# Reading a minibinder interface on an AsnC/Lrp protein

A histidine on one of the target's helices was the most distinctive residue of this site, offering a ring able both to pack and to hydrogen bond. The target was an AsnC/Lrp ligand binding domain-containing transcription regulator from Alphaproteobacteria, and its partner was a 93-residue minibinder.

Target sequence: MTNGLHRHGAFDHYAAQTTLQEISMKPIFVQLQCAPGKTYDVADAIYQTELVSELYSTSGDYDLLLKVYIEEGQDIGKFINDNIANIPGIVRSLTTLTFKAF

Starting binder: MEEKEILRLLSRLYAMQGVSNEEFEKMFNKLKSKGFTPIETALILFAVVYENSKKRYSKRWEKISKIDKEATKSEKFKEALKELSEEFKKLAQ

Predicted structure:
């Protein structure tokens, strides 16, 4: 039974409001080193996940830079393994956590 | 899809577009003040993101819009969509 239902329907929005207050999305950054000749295939697979807000090719030791939003408290290692690291062509990854946006 | 899962998906999608959690919650509350149910509010907010983002979200919009297809056709829904799309454009990066 829905407690607080008698608040003129405010309970439905109160339950949704409570859920929203529990959800906090924060950015992390992931760099991917790709096997030779695989960068475009990996980038396409990353794009198709619809989980990545920004995706760039980069110079240096890594080939791709991803900006990803993670729910606070989420198991980041599991998220990366389930959605990113399982993509064929990735040699290694480096995840950079963020703490405060200035 | 449960309502909580829809809200989590929307929160992620808005964050991906550069809309802060605070601004997203304000948009949600504005629709509450207009008398929309939580489901209708979520549907409007997903339509806002779909209309103003790349079409890569279309697979999820198709599934979510089936929750209440008649609501998405109402003039009240369409008016809120237009208004919130203008607000979204000001906030999104």
């Amino acid at each position: 039974m829905t407690n607080g239902l008698h608040r003129h329907g405010a309970f439905d929005h109160y339950a949704a409001q409570t859920t929203l207050q529990e959800i906090s999305m924060k950015p992390i950054f992931v760099q991917l080193q790709c096997a030779p000749g695989k960068t475009y295939d990996v980038a396409d697979a990353i794009y198709q996940t619809e989980l990545v807000s920004e995706l760039y090719s980069t110079s240096g030791d890594y080939d791709l830079l991803l900006k990803v939003y993670i729910e606070e408290g989420q198991d980041i290692g599991k998220f990366i393994n389930d959605n990113i690291a399982n993509i064929p062509g990735i040699v290694r990854s480096l995840t950079t956590l963020t703490f405060k946006a200035f | 899809m449960e309502e909580k899962e829809i809200l989590r998906l929307l929160s992620r999608l808005y964050a991906m577009q550069g809309v802060s959690n605070e601004e997203f919650e304000k948009m949600f509350n504005k629709l509450k003040s207009k008398g929309f149910t939580p489901i209708e509010t979520a549907l409007i907010l997903f339509a806002v993101v779909y209309e103003n983002s790349k079409k890569r979200y279309s697979k999820r919009w198709e599934k979510i819009s089936k929750i209440d297809k008649e609501a998405t056709k109402s003039e009240k829904f369409k008016e809120a969509l237009k208004e919130l799309s203008e607000e979204f454009k000001k906030l999104a990066q």

All structures and binding effects here were computed, and only experiments could confirm them. Every mutation was in the binder, and each mutant was compared with the working design, meaning the best sequence up to that point.

## 1. R to T at position 12

With R to T at position 12, predicted recognition of the target was far poorer. In the binder's first helix, R12 had rested against target M25 and hydrogen bonded to the backbone of target Y69. Threonine probably lacked the reach for this, although the mutant could not be placed reliably enough to read its contacts. Arginine stayed.

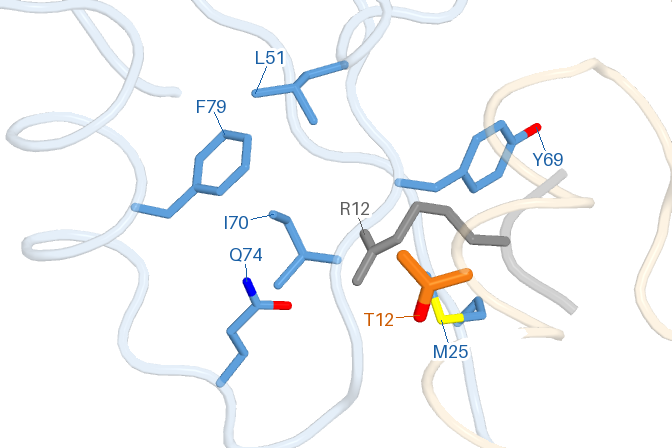
R to T at position 12, with the old side chain in gray, the new in orange, and target residues including M25 and Y69 in blue. Each close-up shows one of several predicted models, with close polar atoms joined by dashes; some don't hold up in repeat predictions, and the text doesn't count them.

## 2. E to I at position 25

The modelled interaction gained strength over the working design with E to I at position 25. The glutamate, in helix 2, had only grazed target Q17 and Q21, whereas isoleucine packed against target L20 and Q21. A nonpolar side chain plausibly suited that leucine better than a charge did. Among other gains, binder N21 hydrogen bonded to the backbone of target L20. The mutation was carried forward.

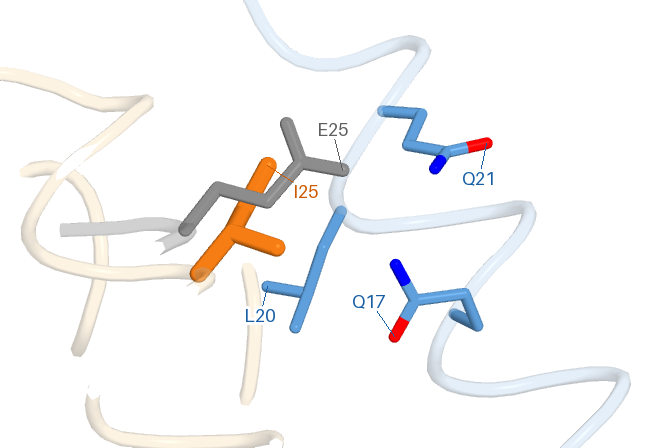
E to I at position 25, beside target Q17, L20 and Q21.

## 3. K to G at position 32

For K to G at position 32, predicted affinity rose. This helix 2 lysine had leaned on target H13, which glycine hardly reached. Meanwhile, binder F28 gained contact with that histidine, and binder M16 with target L51 and V52. Removing the long side chain may have let the phenylalanine settle closer. G32 joined the working design.

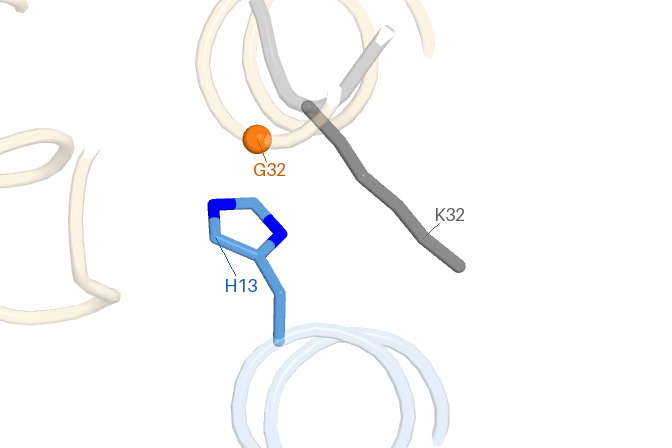
K to G at position 32, next to target H13.

## 4. F to S at position 28 and L to S at position 31

Bearing F to S at position 28 and L to S at position 31, the binder was predicted to bind far less strongly. In helix 2, F28 had covered target H13, A16 and L20, while L31 had only brushed the histidine. The serines made almost no contact, and binder P38 and T41 also lost target H13. Losing the ring seemed the likelier cause, but this pair could not separate the effects. Neither mutation was kept.

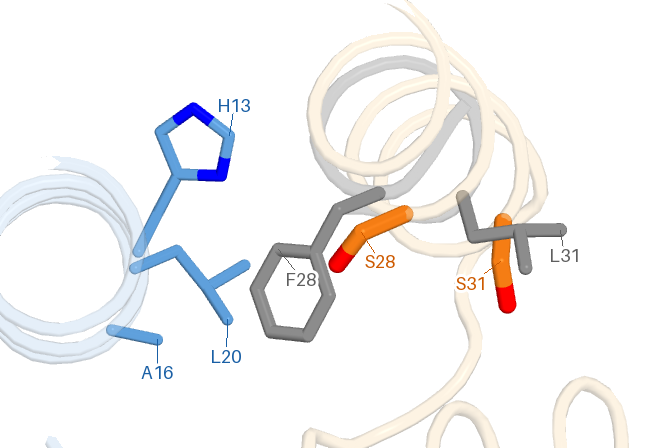
F to S at position 28 and L to S at position 31, with target H13, A16 and L20.

## 5. S to N at position 58

In the modelled complex, S to N at position 58 made binding less favorable. The backbone of S58, in helix 4, had hydrogen bonded to target E50. Asparagine lost that bond, and the backbones of binder K59 and R60 lost theirs to the same glutamate. It may have altered the local backbone shape, at a cost that new contacts from binder K55 to target S53 did not offset. Serine was retained.

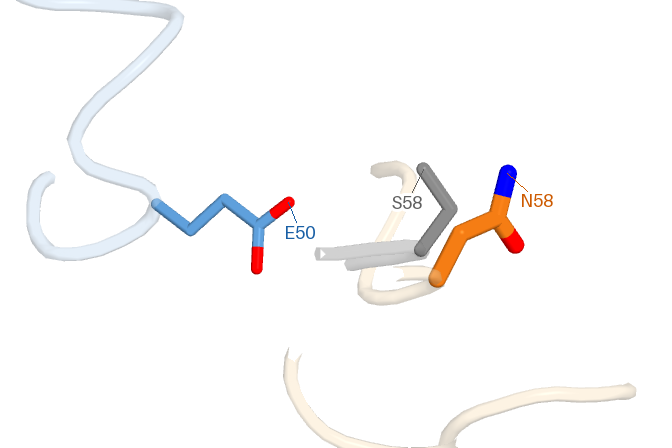
S to N at position 58, near target E50.

## 6. T to R at position 41

With T to R at position 41, computed recognition of the target was poorer. From helix 3, threonine had both packed against target H13 and hydrogen bonded to it. Arginine scarcely met the histidine, and binder F28 and P38 lost contact with it too, suggesting that the larger residue disturbed a close fit. The mutation was dropped.

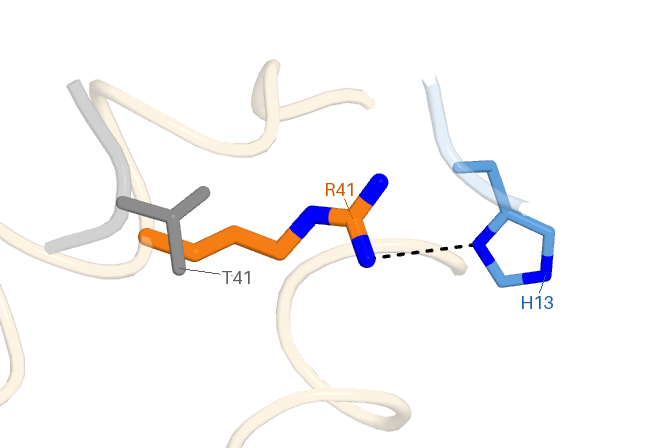
T to R at position 41, with target H13.

## 7. R to Y at position 60

The predicted interaction lost strength with R to Y at position 60. This helix 4 residue had bonded to target E50 through its backbone, while tyrosine simply lay against the glutamate. Binder T41 also let go of target H13. Ring packing was apparently a poor trade for those interactions, and the working design stood.

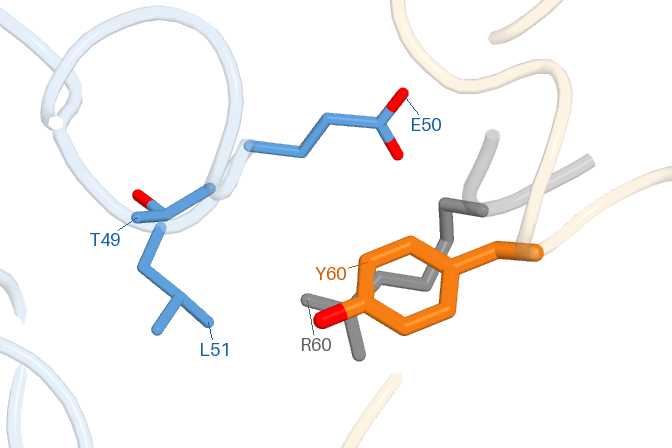
R to Y at position 60, alongside target T49, E50 and L51.

## 8. Y to N at position 57

For Y to N at position 57, expected affinity fell. The tyrosine, in a binder loop, had packed against target E50, but asparagine found no lasting contact. Its neighbor R56 also came away from target Y47 and V52, so the ring may have helped position the loop. Tyrosine stayed.

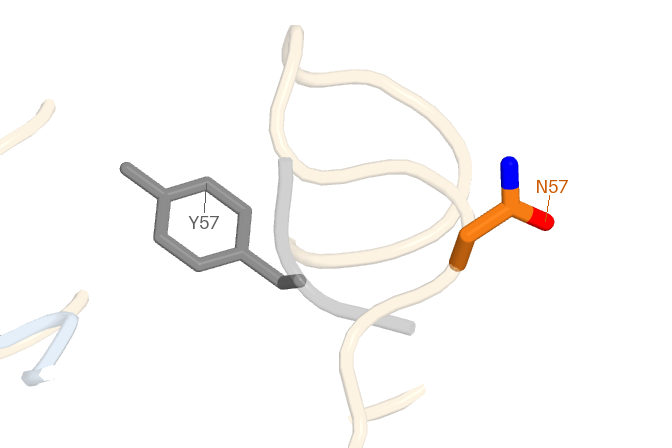
Y to N at position 57, with the old binder overlaid on the new pose and no target residue near enough to draw.

## 9. N to S at position 29 and R to L at position 60

Carrying N to S at position 29 and R to L at position 60, the binder was predicted to bind more strongly. In helix 2, serine largely gave up asparagine's contact with target Q17, which binder F28 now reached. Leucine preserved the backbone bond from position 60 to target E50, so that bond did not require arginine. Neither mutation was tested alone, and both entered the working design with the credit unassigned.

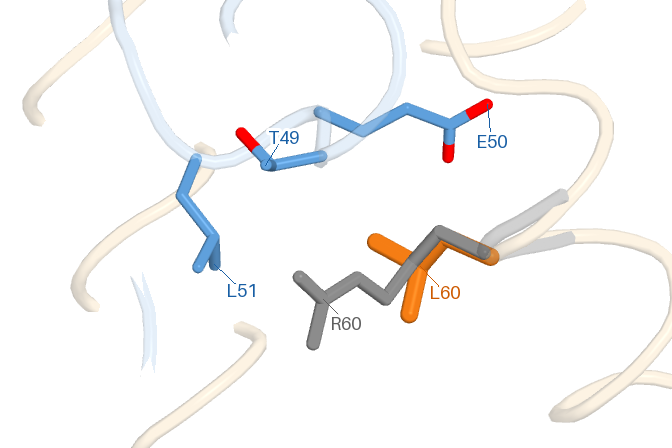
R to L at position 60, with target T49, E50 and L51.

## 10. R to I at position 8

In the computed complex, the mutant with R to I at position 8 bound about as favorably as the working design. Isoleucine kept this helix 1 position packed against target I23 and E71 but gave up the salt bridge to the latter. That charge pair seemed dispensable, perhaps because water competed for it. With no clear gain, R8 remained.

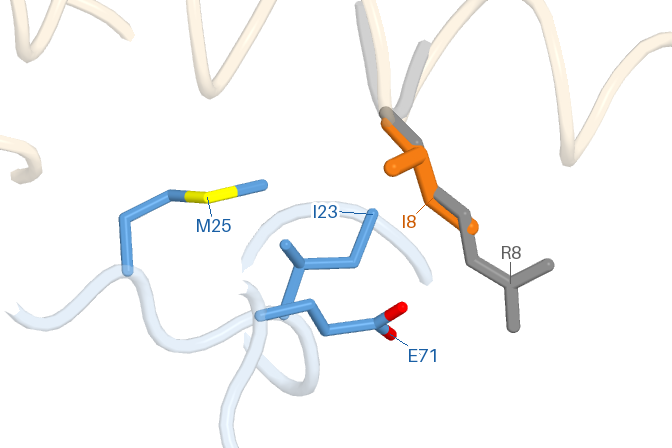
R to I at position 8, near target I23, M25 and E71.

## 11. F to N at position 28

With F to N at position 28, predicted recognition was far poorer. Phenylalanine had spanned target H13, A16, Q17 and L20, and asparagine reached only the leucine. This mutant isolated position 28, supporting the idea that the target helix needed a broad nonpolar surface across from it. F28 was kept.

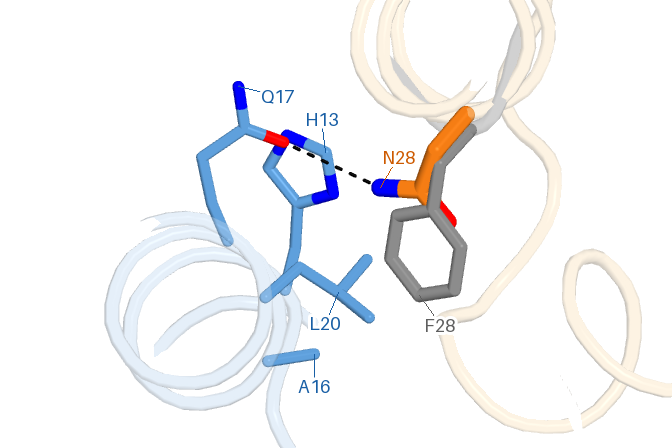
F to N at position 28, facing target H13, A16, Q17 and L20.

## 12. N to D at position 21 and R to M at position 56

The modelled interaction lost a great deal of strength with N to D at position 21 and R to M at position 56. Binder N21 in helix 2 and R56 in the loop had hydrogen bonded to the target backbone at L20 and V52, respectively. Those bonds vanished, though methionine still touched target Y47. Neither new side chain normally donates hydrogen bonds, a plausible explanation, but the share of each was unresolved. Both were discarded.

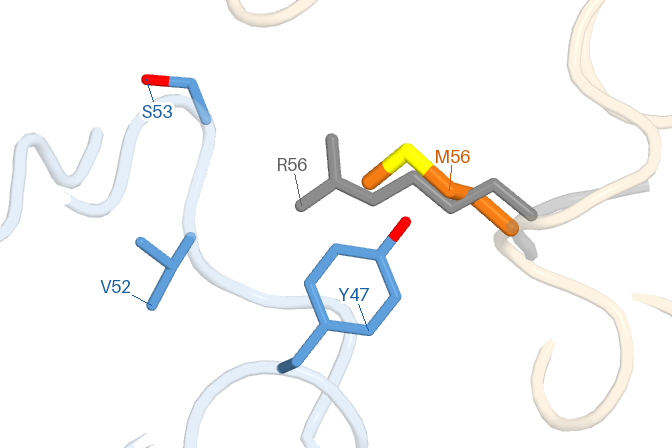
R to M at position 56, with target Y47, V52 and S53.

## 13. I to V at position 25 and G to K at position 32

For I to V at position 25 together with G to K at position 32, predicted affinity fell. The shorter valine only skimmed target L20 and Q21. Glycine's backbone had by now formed a hydrogen bond to target H13, which lysine replaced with packing, and binder T41 lost its bond to that histidine too. Either mutation could have hurt, and neither was kept.

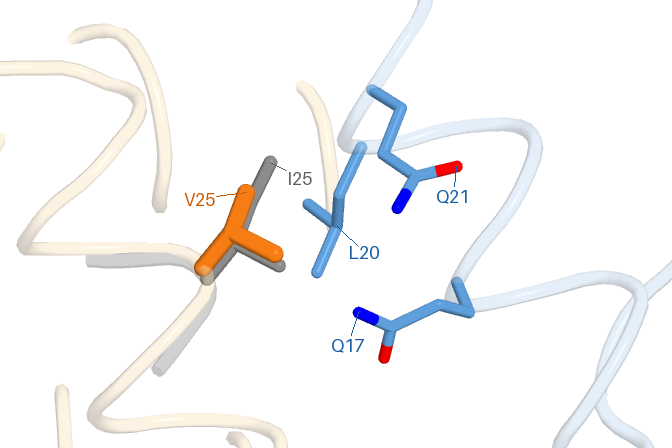
I to V at position 25, beside target Q17, L20 and Q21.

## 14. S to T at position 58

Bearing S to T at position 58, the binder was expected to bind with roughly unchanged strength. Unlike asparagine, threonine preserved the backbone bond to target E50, although binder K59 lost a hydrogen bond to target Q48. Either small hydroxyl residue appeared to fit, and serine stayed.

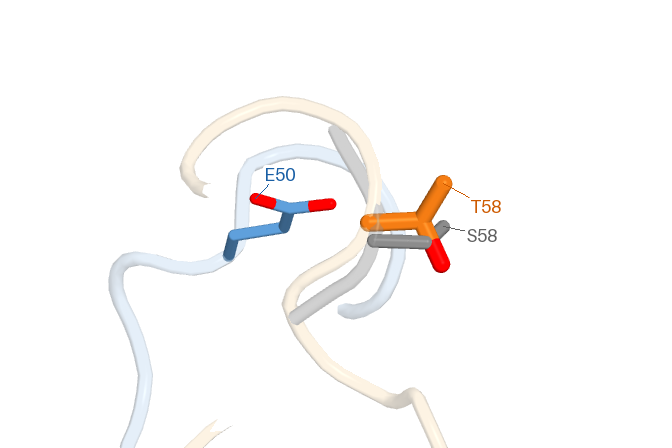
S to T at position 58, next to target E50.

## 15. L to V at position 7

In the modelled complex, L to V at position 7 made binding less favorable. From helix 1, leucine had contacted target A16, T19 and L20. Valine kept target L20 and touched target F11 but missed the others, probably because it was too short. Leucine was retained.

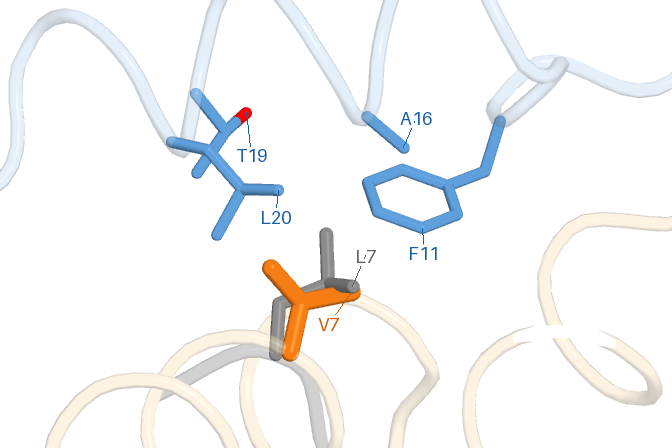
L to V at position 7, among target F11, A16, T19 and L20.

## 16. F to L at position 24

With F to L at position 24, predicted recognition was essentially intact. This helix 2 position lost most of its contact with target L20, while binder S11 picked up target I23. Binder L7, I25 and F28 may have covered the target leucine well enough already. The working design did not change.

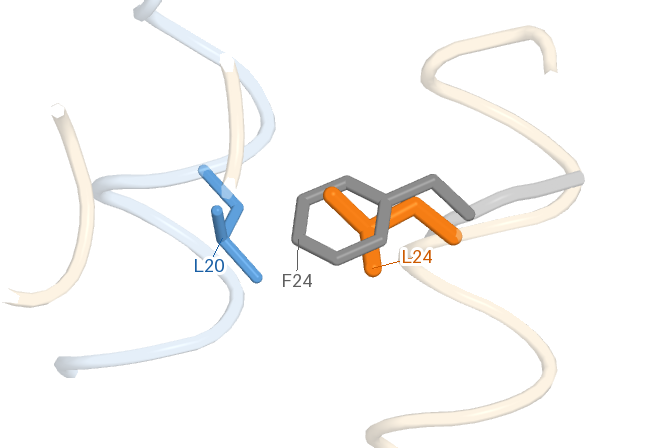
F to L at position 24, near target L20.

## 17. R to Y at position 12

The computed interaction lost strength with R to Y at position 12. Tyrosine kept arginine's contact with target M25, and added packing and hydrogen bonds to target L51 and Y69, the bonds going to their backbones. Binder M16 lost target Y69, but overall the contacts did not explain the decline. Arginine stayed.

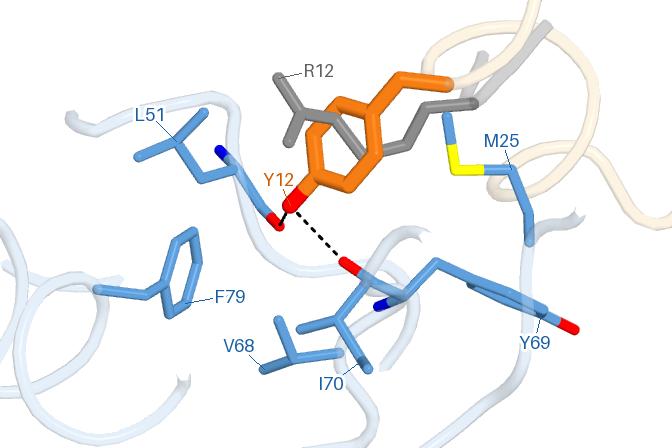
R to Y at position 12, with target residues including M25, L51 and Y69.

## The final design and what the target wanted

The best design was mutant 9, combining E to I at position 25, N to S at position 29, K to G at position 32 and R to L at position 60. It was predicted to bind far better than the start, with a confidently modelled interface.

Final binder: MEEKEILRLLSRLYAMQGVSNEEFIKMFSKLGSKGFTPIETALILFAVVYENSKKRYSKLWEKISKIDKEATKSEKFKEALKELSEEFKKLAQ

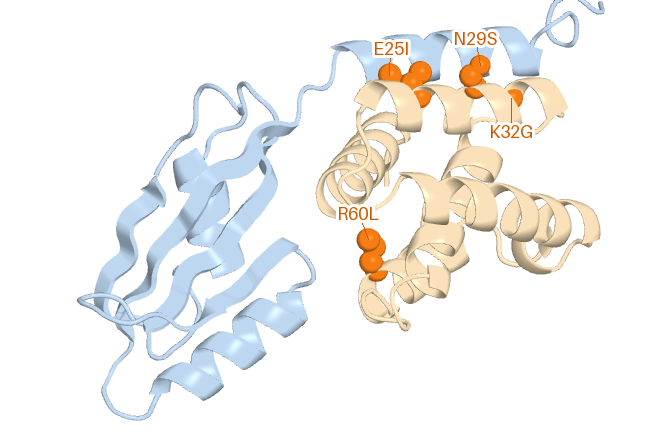
The whole final complex, with the target in pale blue, the binder in pale orange and side chains that differ from the start as orange spheres.

Along the target helix from H13 to Q21, the predictions favored sizable nonpolar binder residues: F28 above all, supported by L7 and I25. Close to target H13, they preferred glycine at binder position 32 and threonine at 41 over long, charged side chains. Binder A15 and M16 lay against the target strands, but were never varied.

On the polar side, the predictions favored arginine at binder position 12 and hydrogen bond donors at 21 and 56, though those two were tested only together. Near target E50, they favored binder Y57, serine or threonine at 58, and a residue at 60 that preserved the backbone bond, as leucine did. Binder positions 8 and 24 tolerated isoleucine and leucine, respectively. The changes to avoid were shrinking binder positions 7, 12 or 28, crowding target H13, and disturbing the backbone bonds to target E50.